A protein surface that mixes helix, strand and loop poses an awkward chemical problem: a partner must cover its nonpolar groups while repaying every polar group for the water it displaces. Here the surface belonged to an Asp23/Gls24 family envelope stress response protein from the Terrabacteria group, and the partner was a nanobody. All structures and binding changes came from computation, with nothing measured at the bench.

Target sequence: MVIAPRVLEVITGIAAAKVDGVHSLQNKRVADSWSKTSLNKGVYLETDDEGQVTADIYVYLEYGVNVPAVSMDIQRAVKTAVYNYAEVQVAAVNIHVS

Starting nanobody: QVQLQESGGGLVQAGGSLRLSCAASGRTSSIEKMGWFRQAPGTEREFVAAIDRSSGKTYYADSVKGRFTISIDKAKNTVYLQMNSLKPEDTAVYYCAAKEYLPGGSSKTYWGQGTQVTVSS

In silico complex, binder last:
């Protein structure tokens, strides 16, 4: 299967942004000189030595939401969308709330 | 599939200079960024400097700006770190790193074994 360049970032960002309670995605505070520039704002993907993909997602949430619950919803939505569209299992989805 | 070999570490007096080298071998065609990190005992590995392979753009930690210079020889797949005006706090194991951009938008980092730099006062 051929994966289009940066498609996983796009799928991840769309899935996260659609979750009820998510206001918007944002890039990391102060550019990390080693990190790849994110194509989809706030989405950072790494592959480890064992081939497992980890996503780090930076979000603003709507005022008054249940942070743990919305974070779990984001994790679920991202894992499902990435698997359905690209047949890639994301091993971990780490949510960073501002 | 990428192997990194550092060299050039050693003992030097404060105010002195050292030049580190890191040769990359293996499947290097998808390497887009190379750089240096360092780790002193009891601390986390910290970023020092990086260079984009294609553009030549360089990046430095604030603690080394103006003193360290990163460069690359693309033909040899070798990155260099020229370290001037060395301070005792620069003492650490220096690790070479290479970042491969993967299809789909993820990335992977390869590490060298490290080379010791010791700056005496």
């Amino acid at each position: 299967m051929v994966i289009a360049p940066r498609v996983l970032e796009v799928i991840t960002g769309i899935a996260a942004a659609k979750v009820d309670g998510v206001h918007s995605l944002q890039n990391k505070r102060v550019a990390d000189s080693w990190s790849k520039t994110s194509l989809n704002k706030g989405v950072y993907l790494e592959t480890d030595d064992e081939g497992q993909v980890t996503a780090d997602i930076y979000v603003y949430l709507e005022y008054g939401v249940n942070v743990p619950a919305v974070s779990m919803d984001i994790q679920r939505a991202v894992k499902t969308a990435v698997y359905n569209y690209a047949e890639v299992q994301v091993a971990a989805v780490n949510i960073h709330v501002s | 599939q990428v192997q990194l070999q550092e060299s050039g570490g050693g003992l030097v007096q404060a105010g002195g200079s050292l030049r580190l080298s890191c040769a990359a071998s293996g499947r290097t065609s998808s390497i887009e960024k190379m750089g240096w990190f360092r780790q002193a005992p009891g601390t986390e590995r910290e970023f020092v400097a990086a260079i984009d392979r294609s553009s030549g753009k360089t990046y430095y930690a604030d603690s080394v700006k103006g003193r360290f210079t990163i460069s690359i020889d693309k033909a040899k797949n070798t990155v260099y770190l020229q370290m001037n005006s060395l301070k005792p706090e620069d003492t650490a194991v220096y690790y070479c790193a290479a970042k491969e951009y993967l299809p789909g938008g993820s990335s992977k980092t390869y590490w060298g074994q490290g080379t010791q730099v010791t700056v005496s006062s």

Numbering runs sequentially along each chain, following no antibody scheme. Each round mutated the template, the best nanobody so far. Mutated residues are always the nanobody's, and the partners they touch are the target's.

The first round made Y59R in CDR2 and L102F in CDR3. The starting nanobody had no reliable pose, so neither old residue had known partners. The variant was predicted to be a worse binder than the template. It too lacked a dependable placement, leaving the loss unexplained.

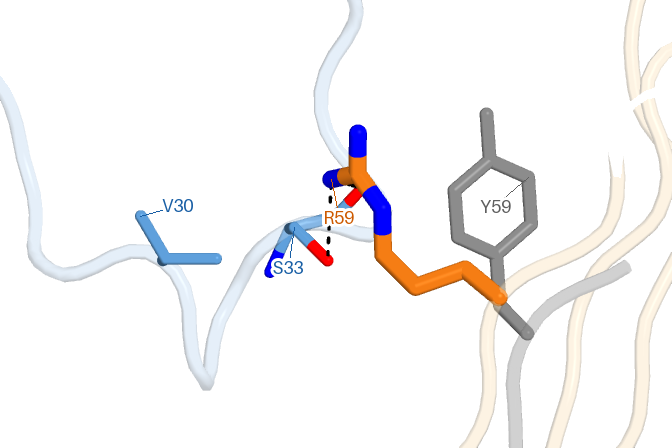
Y59R near target Val30 and Ser33, with the old side chain gray, the new one orange and target residues blue. Only one of the repeated predictions is pictured each time, with dashes for its possible hydrogen bonds; the text follows the consensus of the predictions, so the two can differ.

Round two applied G35V/Y59N/A98F/S106K across all three CDRs, again with no established contacts. In terms of computed binding, this was a step backward. No clear pose emerged to suggest why.

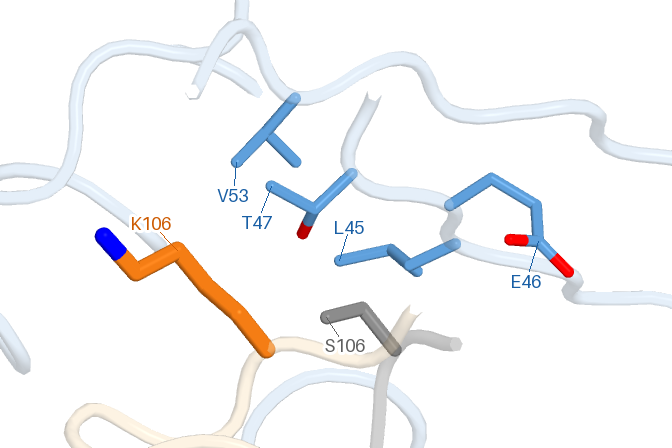
S106K beside target Leu45, Glu46, Thr47 and Val53.

Round three made S106I alone, replacing a CDR3 serine with no assignable partners. Predicted binding was higher, and this became the template. A confident pose appeared, with Ile106 against helical Leu8 and strand residues Leu45, Glu46, Thr47 and Val53. The branched hydrocarbon probably covered a nonpolar patch that a small hydroxyl side chain could not.

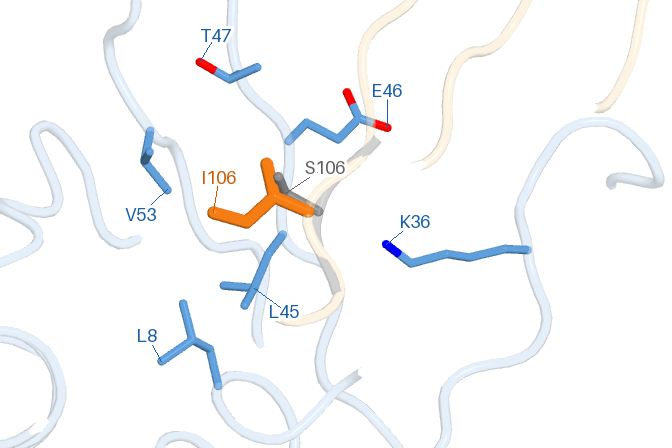
S106I among target Leu8, Leu45, Glu46, Thr47 and Val53.

Round four tried G35V/I106V/S107P. Gly35 grazed Trp34, Ile106 occupied its patch, and Ser107 paired its backbone with Leu45 and Thr47. With the template as baseline, the mutations lowered predicted affinity. The pose became uncertain. Valine offers less surface and proline lacks a backbone NH for pairing, so either could have contributed.

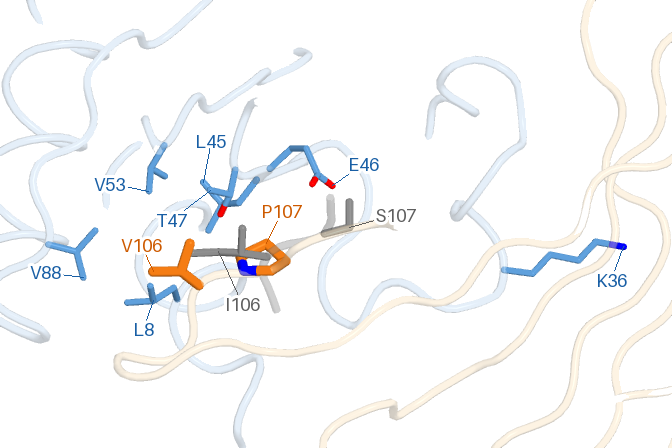
I106V/S107P with target Leu8, Leu45, Thr47 and Val53.

Round five made G105A/T109F, where the Gly105 backbone hydrogen-bonded to Lys36 and Thr109 rested on Trp34. Afterward, computed affinity was far lower. No reliable pose remained; lost glycine flexibility or crowding by phenylalanine may have been responsible.

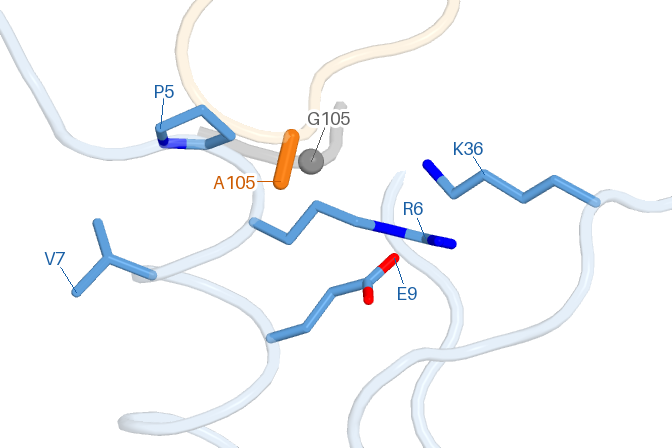
G105A, overlaid on the template's pose, near target Arg6, Glu9 and Lys36.

Round six introduced A50Y at a CDR2 alanine touching Trp34. On balance, it was a non-event for predicted binding, and the template stood. Tyr50 lay against Ser33 and Trp34 and hydrogen-bonded to Ser33, while nanobody Lys33 gained a bond to the Trp34 backbone. These additions may only have repaid the cost of shedding water.

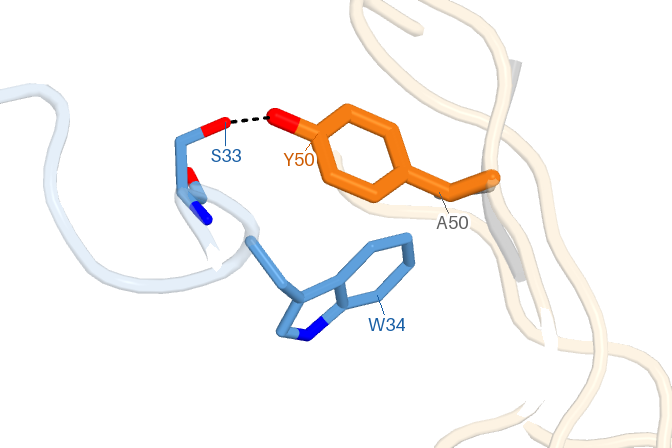
A50Y beside target Ser33 and Trp34.

Round seven made K108P. Lys108 had lain along Thr47 and formed a salt bridge with Asp49. The variant was modelled as a weaker binder. It had no settled pose, plausibly because proline removed the charge and constrained the backbone beside the paired strand.

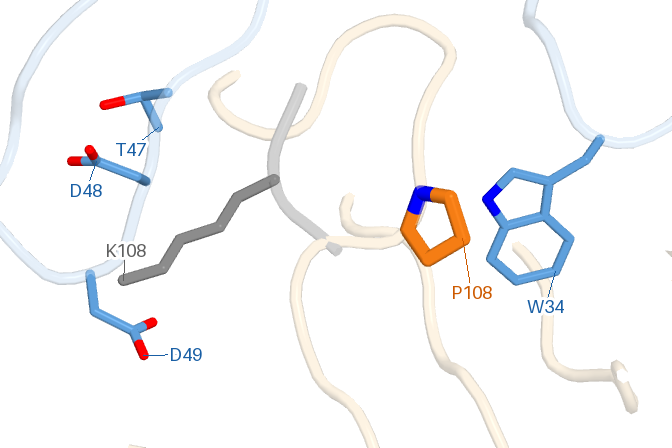
K108P, overlaid on the template's pose, near target Thr47, Asp48 and Asp49.

Round eight combined K33R/A97M/K99R/I106E. The first three old residues all touched Trp34, Lys33 also bonded to the Ser33 backbone, and Ile106 covered its patch. For predicted binding, this was a long step backward. The pose dissolved. Burying a carboxylate against leucines is costly, although enlarging the tryptophan's neighbors could also have hurt.

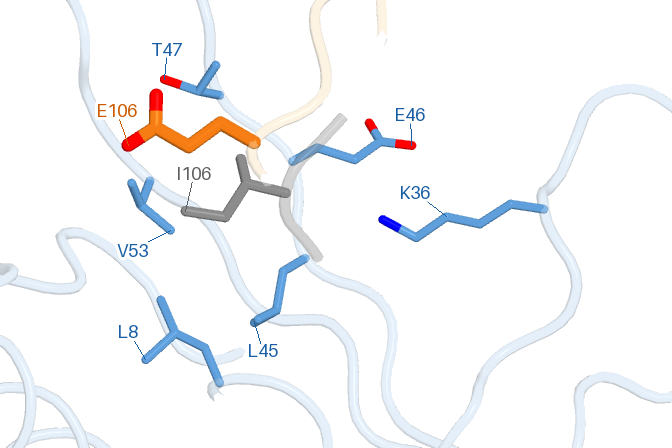
I106E, overlaid on the template's pose, among target Leu8, Leu45 and Val53.

Round nine made A97L/L102R/I106D/S107T. Ala97 touched Trp34, Leu102 brushed Thr47, and Ile106 and Ser107 held the strand. Computed binding was much lower. Again no pose was credible, consistent with an acid suiting position 106 poorly, though that mutation was not isolated.

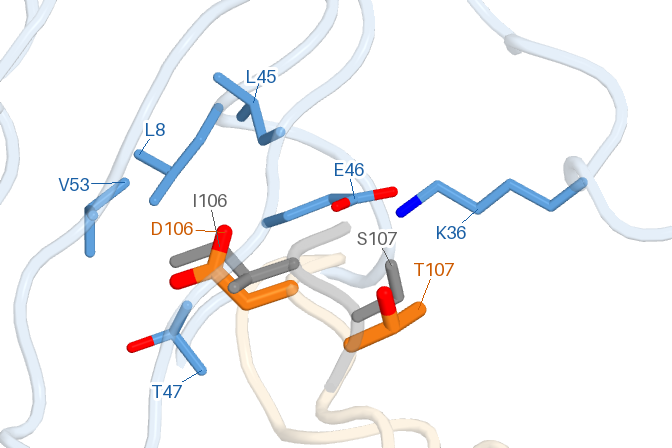
I106D/S107T, overlaid on the template's pose, with target Leu8, Leu45 and Thr47.

Round ten tested K108F at the lysine that touched Thr47 and paired with Asp49. Relative to the template, it reduced predicted affinity. The pose was again doubtful. Since phenylalanine retains the backbone NH that proline lacks, the missing positive charge was the simplest explanation for both losses.

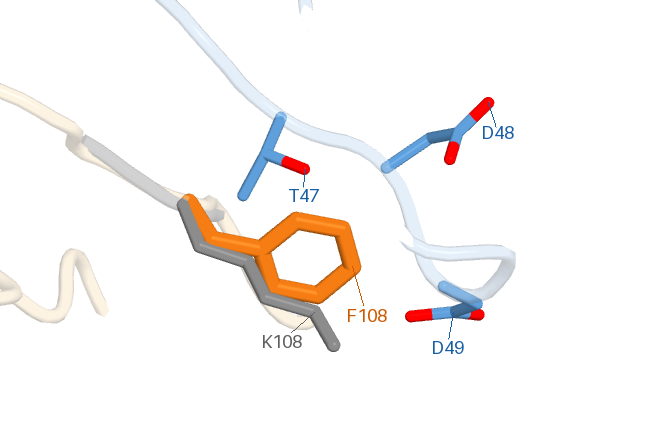
K108F, overlaid on the template's pose, near target Thr47 and Asp49.

Round eleven applied Y101N/I106A/S107V. Tyr101 leaned on Arg6 and Lys36, while Ile106 and Ser107 engaged the strand. After these mutations, expected affinity was lower. No firm placement survived; alanine may have left the nonpolar patch underfilled.

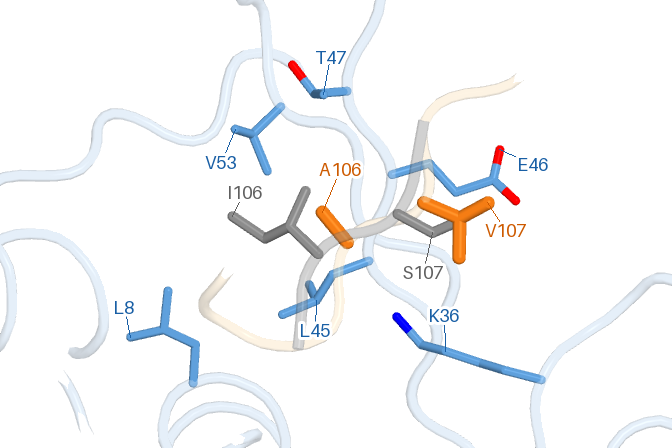
I106A/S107V, overlaid on the template's pose, with target Leu8, Leu45 and Val53.

Round twelve made A50Y/Y101L/S107F. Ala50 touched Trp34, Tyr101 met Arg6 and Lys36, and Ser107 bound through its backbone. Taken together, they were a large gain for predicted binding and formed the new template. Phe107 kept the backbone pairing and added packing against Arg6, Ser38 and Tyr44. Tyr50 covered Ser33 and Trp34, while Leu101 only skimmed Arg6. Nanobody Lys33 and Lys99 gained hydrogen bonds to Thr37 and Tyr44 respectively, and Ile106 lost Val53. As A50Y alone had been neutral, the phenylalanine's added surface was an attractive but unproven explanation.

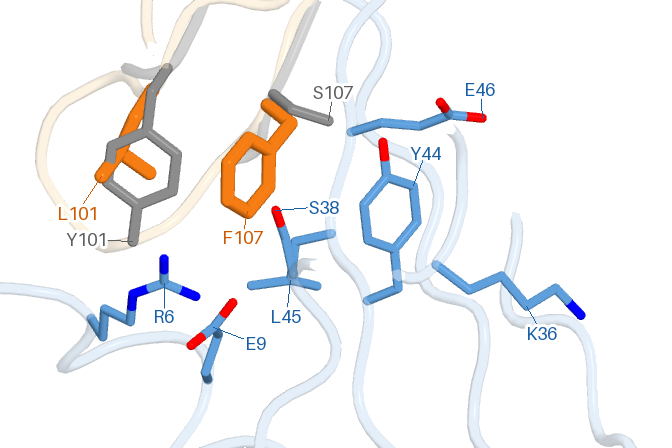
S107F/Y101L with target Arg6, Lys36, Ser38 and Tyr44.

Round thirteen tried P103E/G104Y/T109V. Pro103 had no persistent partner, Gly104 paired its backbone with Leu8, and Thr109 grazed Trp34. The variant was predicted to be a far worse binder. It lacked a trustworthy pose, and the contacts did not reveal why.

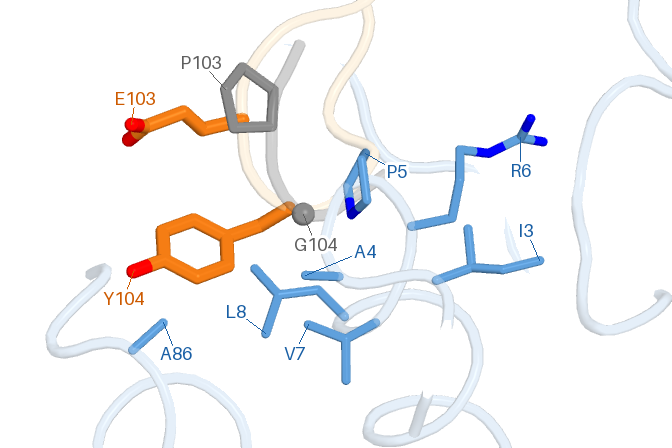
G104Y/P103E near target Ile3, Val7 and Leu8.

Round fourteen made L101I/G104E/G105F. Leu101 skimmed Arg6, Gly104 bonded to Leu8, and Gly105 lightly touched Arg6, Glu9 and Leu45. In computed binding, this was a severe setback. The pose was lost. Both variants replacing Gly105 had now fared very poorly, suggesting little room there, although each carried other mutations.

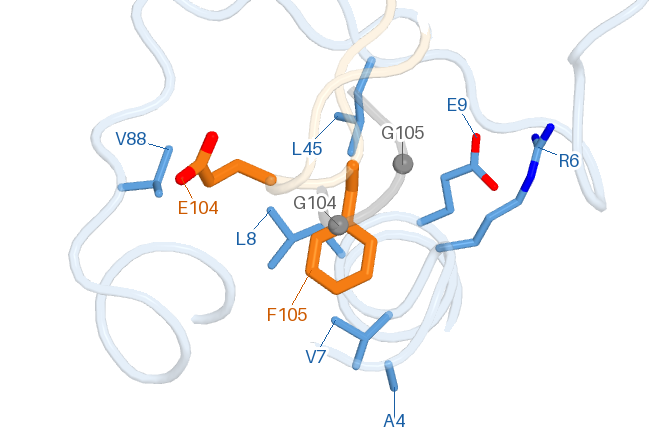
G105F/G104E, overlaid on the template's pose, near target Arg6, Leu8, Glu9 and Leu45.

Round fifteen paired K33L/G104Y. Lys33, in CDR1, touched Trp34 and hydrogen-bonded to Thr37; Gly104 bonded to the Leu8 backbone. Predicted binding rose, and the variant became the template. Leu33 retained packing on Trp34 and Thr37 without burying a charge. Tyr104 kept the backbone bond and spread over Ile3, Val7 and Leu8, while nanobody Lys99 gained a bond to the Trp34 backbone. Either mutation could have helped through nonpolar burial, and G104Y alone seemed unlikely to explain round thirteen.

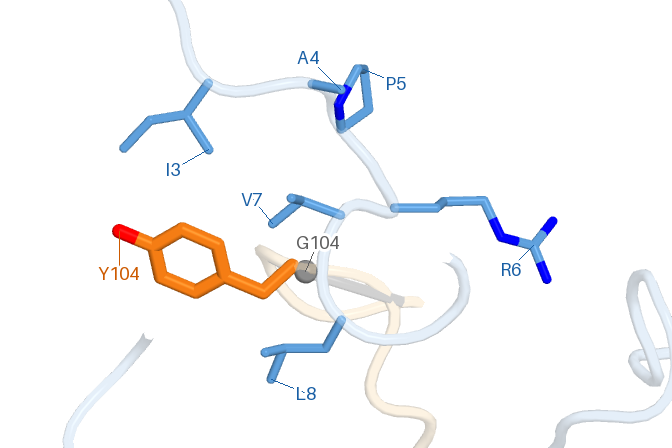
G104Y against target Ile3, Val7 and Leu8.

Round sixteen made D52E/K57R/P103E, at positions without lasting target contacts. The mutations kept modelled affinity near baseline, and the template stayed. The new side chains found no steady partners either, which probably explained the indifference, although nanobody Tyr104 additionally reached Ala86.

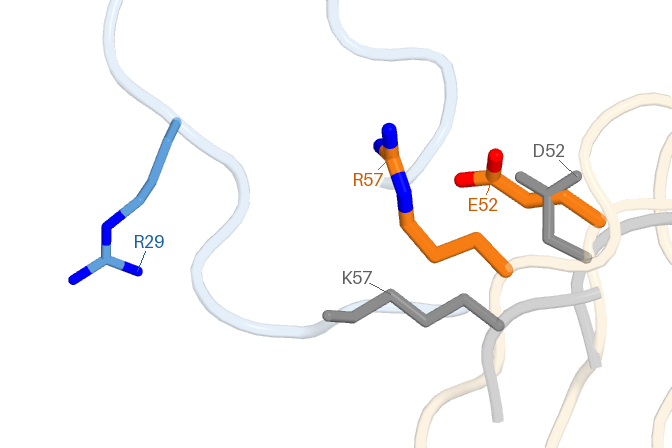
D52E/K57R near target Arg29.

Round seventeen tested Y50N/T109D. Tyr50 covered Ser33, Trp34 and Thr37 and hydrogen-bonded to Thr37 and the Ala31 backbone; Thr109 bonded to Glu46. Afterward, predicted affinity was lower. Asn50 bonded to Ser33 and still touched Trp34, and nanobody Tyr59 reached Ser33. Asp109 bonded to Trp34 but sat close to Glu46. Reduced aromatic coverage and repulsion between the acids were both plausible costs.

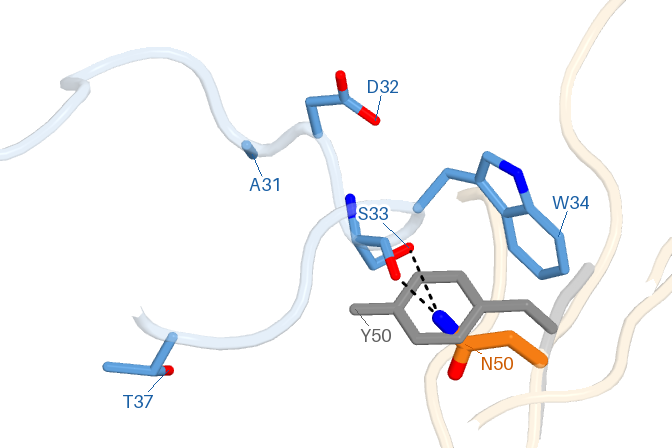
Y50N with target Ala31, Ser33, Trp34 and Thr37.

Round eighteen combined D52E/K57R/E100A/T109V. Of the old residues, only Thr109 had a steady partner, Glu46. Overall, this was a gain for predicted binding and was kept. Val109 settled against Trp34. Glu52 formed a salt bridge with Arg29 and a hydrogen bond with Thr37, while Arg57 lay near the like-charged Arg29 and Ala100 made no lasting contact. Nanobody Phe47 joined the packing on Trp34, and Lys99 added a bond to Ser38 and packing on Tyr44. Because D52E/K57R had appeared in a neutral variant, E100A or T109V may have tipped the balance. Each mutation of round thirteen had now been tolerated elsewhere, suggesting that combination or context had caused that loss.

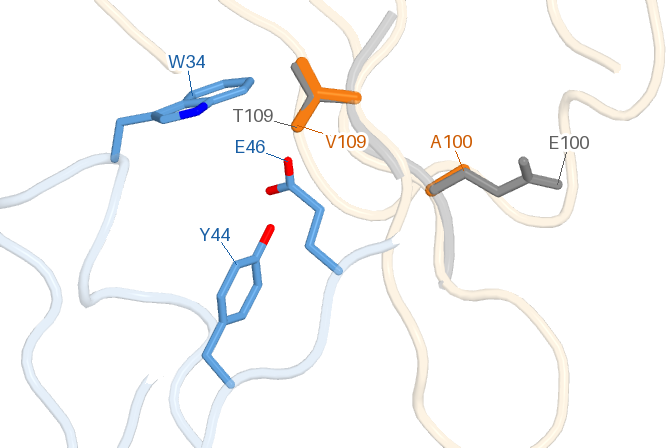
T109V/E100A near target Trp34, Tyr44 and Glu46.

This variant was the best overall, with a confident interface and far better predicted binding than the start.

Final nanobody: QVQLQESGGGLVQAGGSLRLSCAASGRTSSIELMGWFRQAPGTEREFVAYIERSSGRTYYADSVKGRFTISIDKAKNTVYLQMNSLKPEDTAVYYCAAKALLPYGIFKVYWGQGTQVTVSS

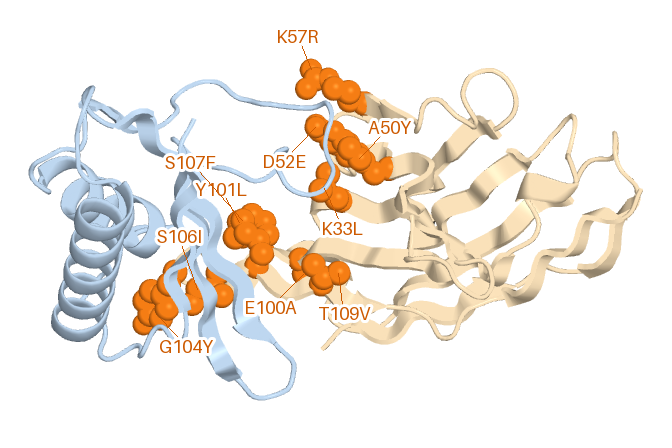
The final complex, with the target pale blue, the nanobody pale orange and side chains differing from the start as orange spheres.

The predictions favored a CDR3 that paired its backbone with the target, at 104 with Leu8 and at 107 with Leu45 and Thr47, and surrounded those bonds with nonpolar surface. Isoleucine at 106, between helix and strand, was the only gain traced to a single mutation. Lysine at 108, facing Asp49, outperformed both uncharged replacements. Aromatic rings at 104 and 107, over Ile3 and Tyr44 respectively, accompanied further gains.

The other modelled anchor was target Trp34, enclosed by nanobody Leu33, Phe37, Phe47, Tyr50, Ala97, Lys99 and Val109, with Glu52 meeting target Arg29 nearby. On the weaker evidence of combined mutations, the predictions disfavored charged or smaller residues at 106, proline at 107, replacing Gly105, enlarging Ala97, and an acid at 109 beside target Glu46.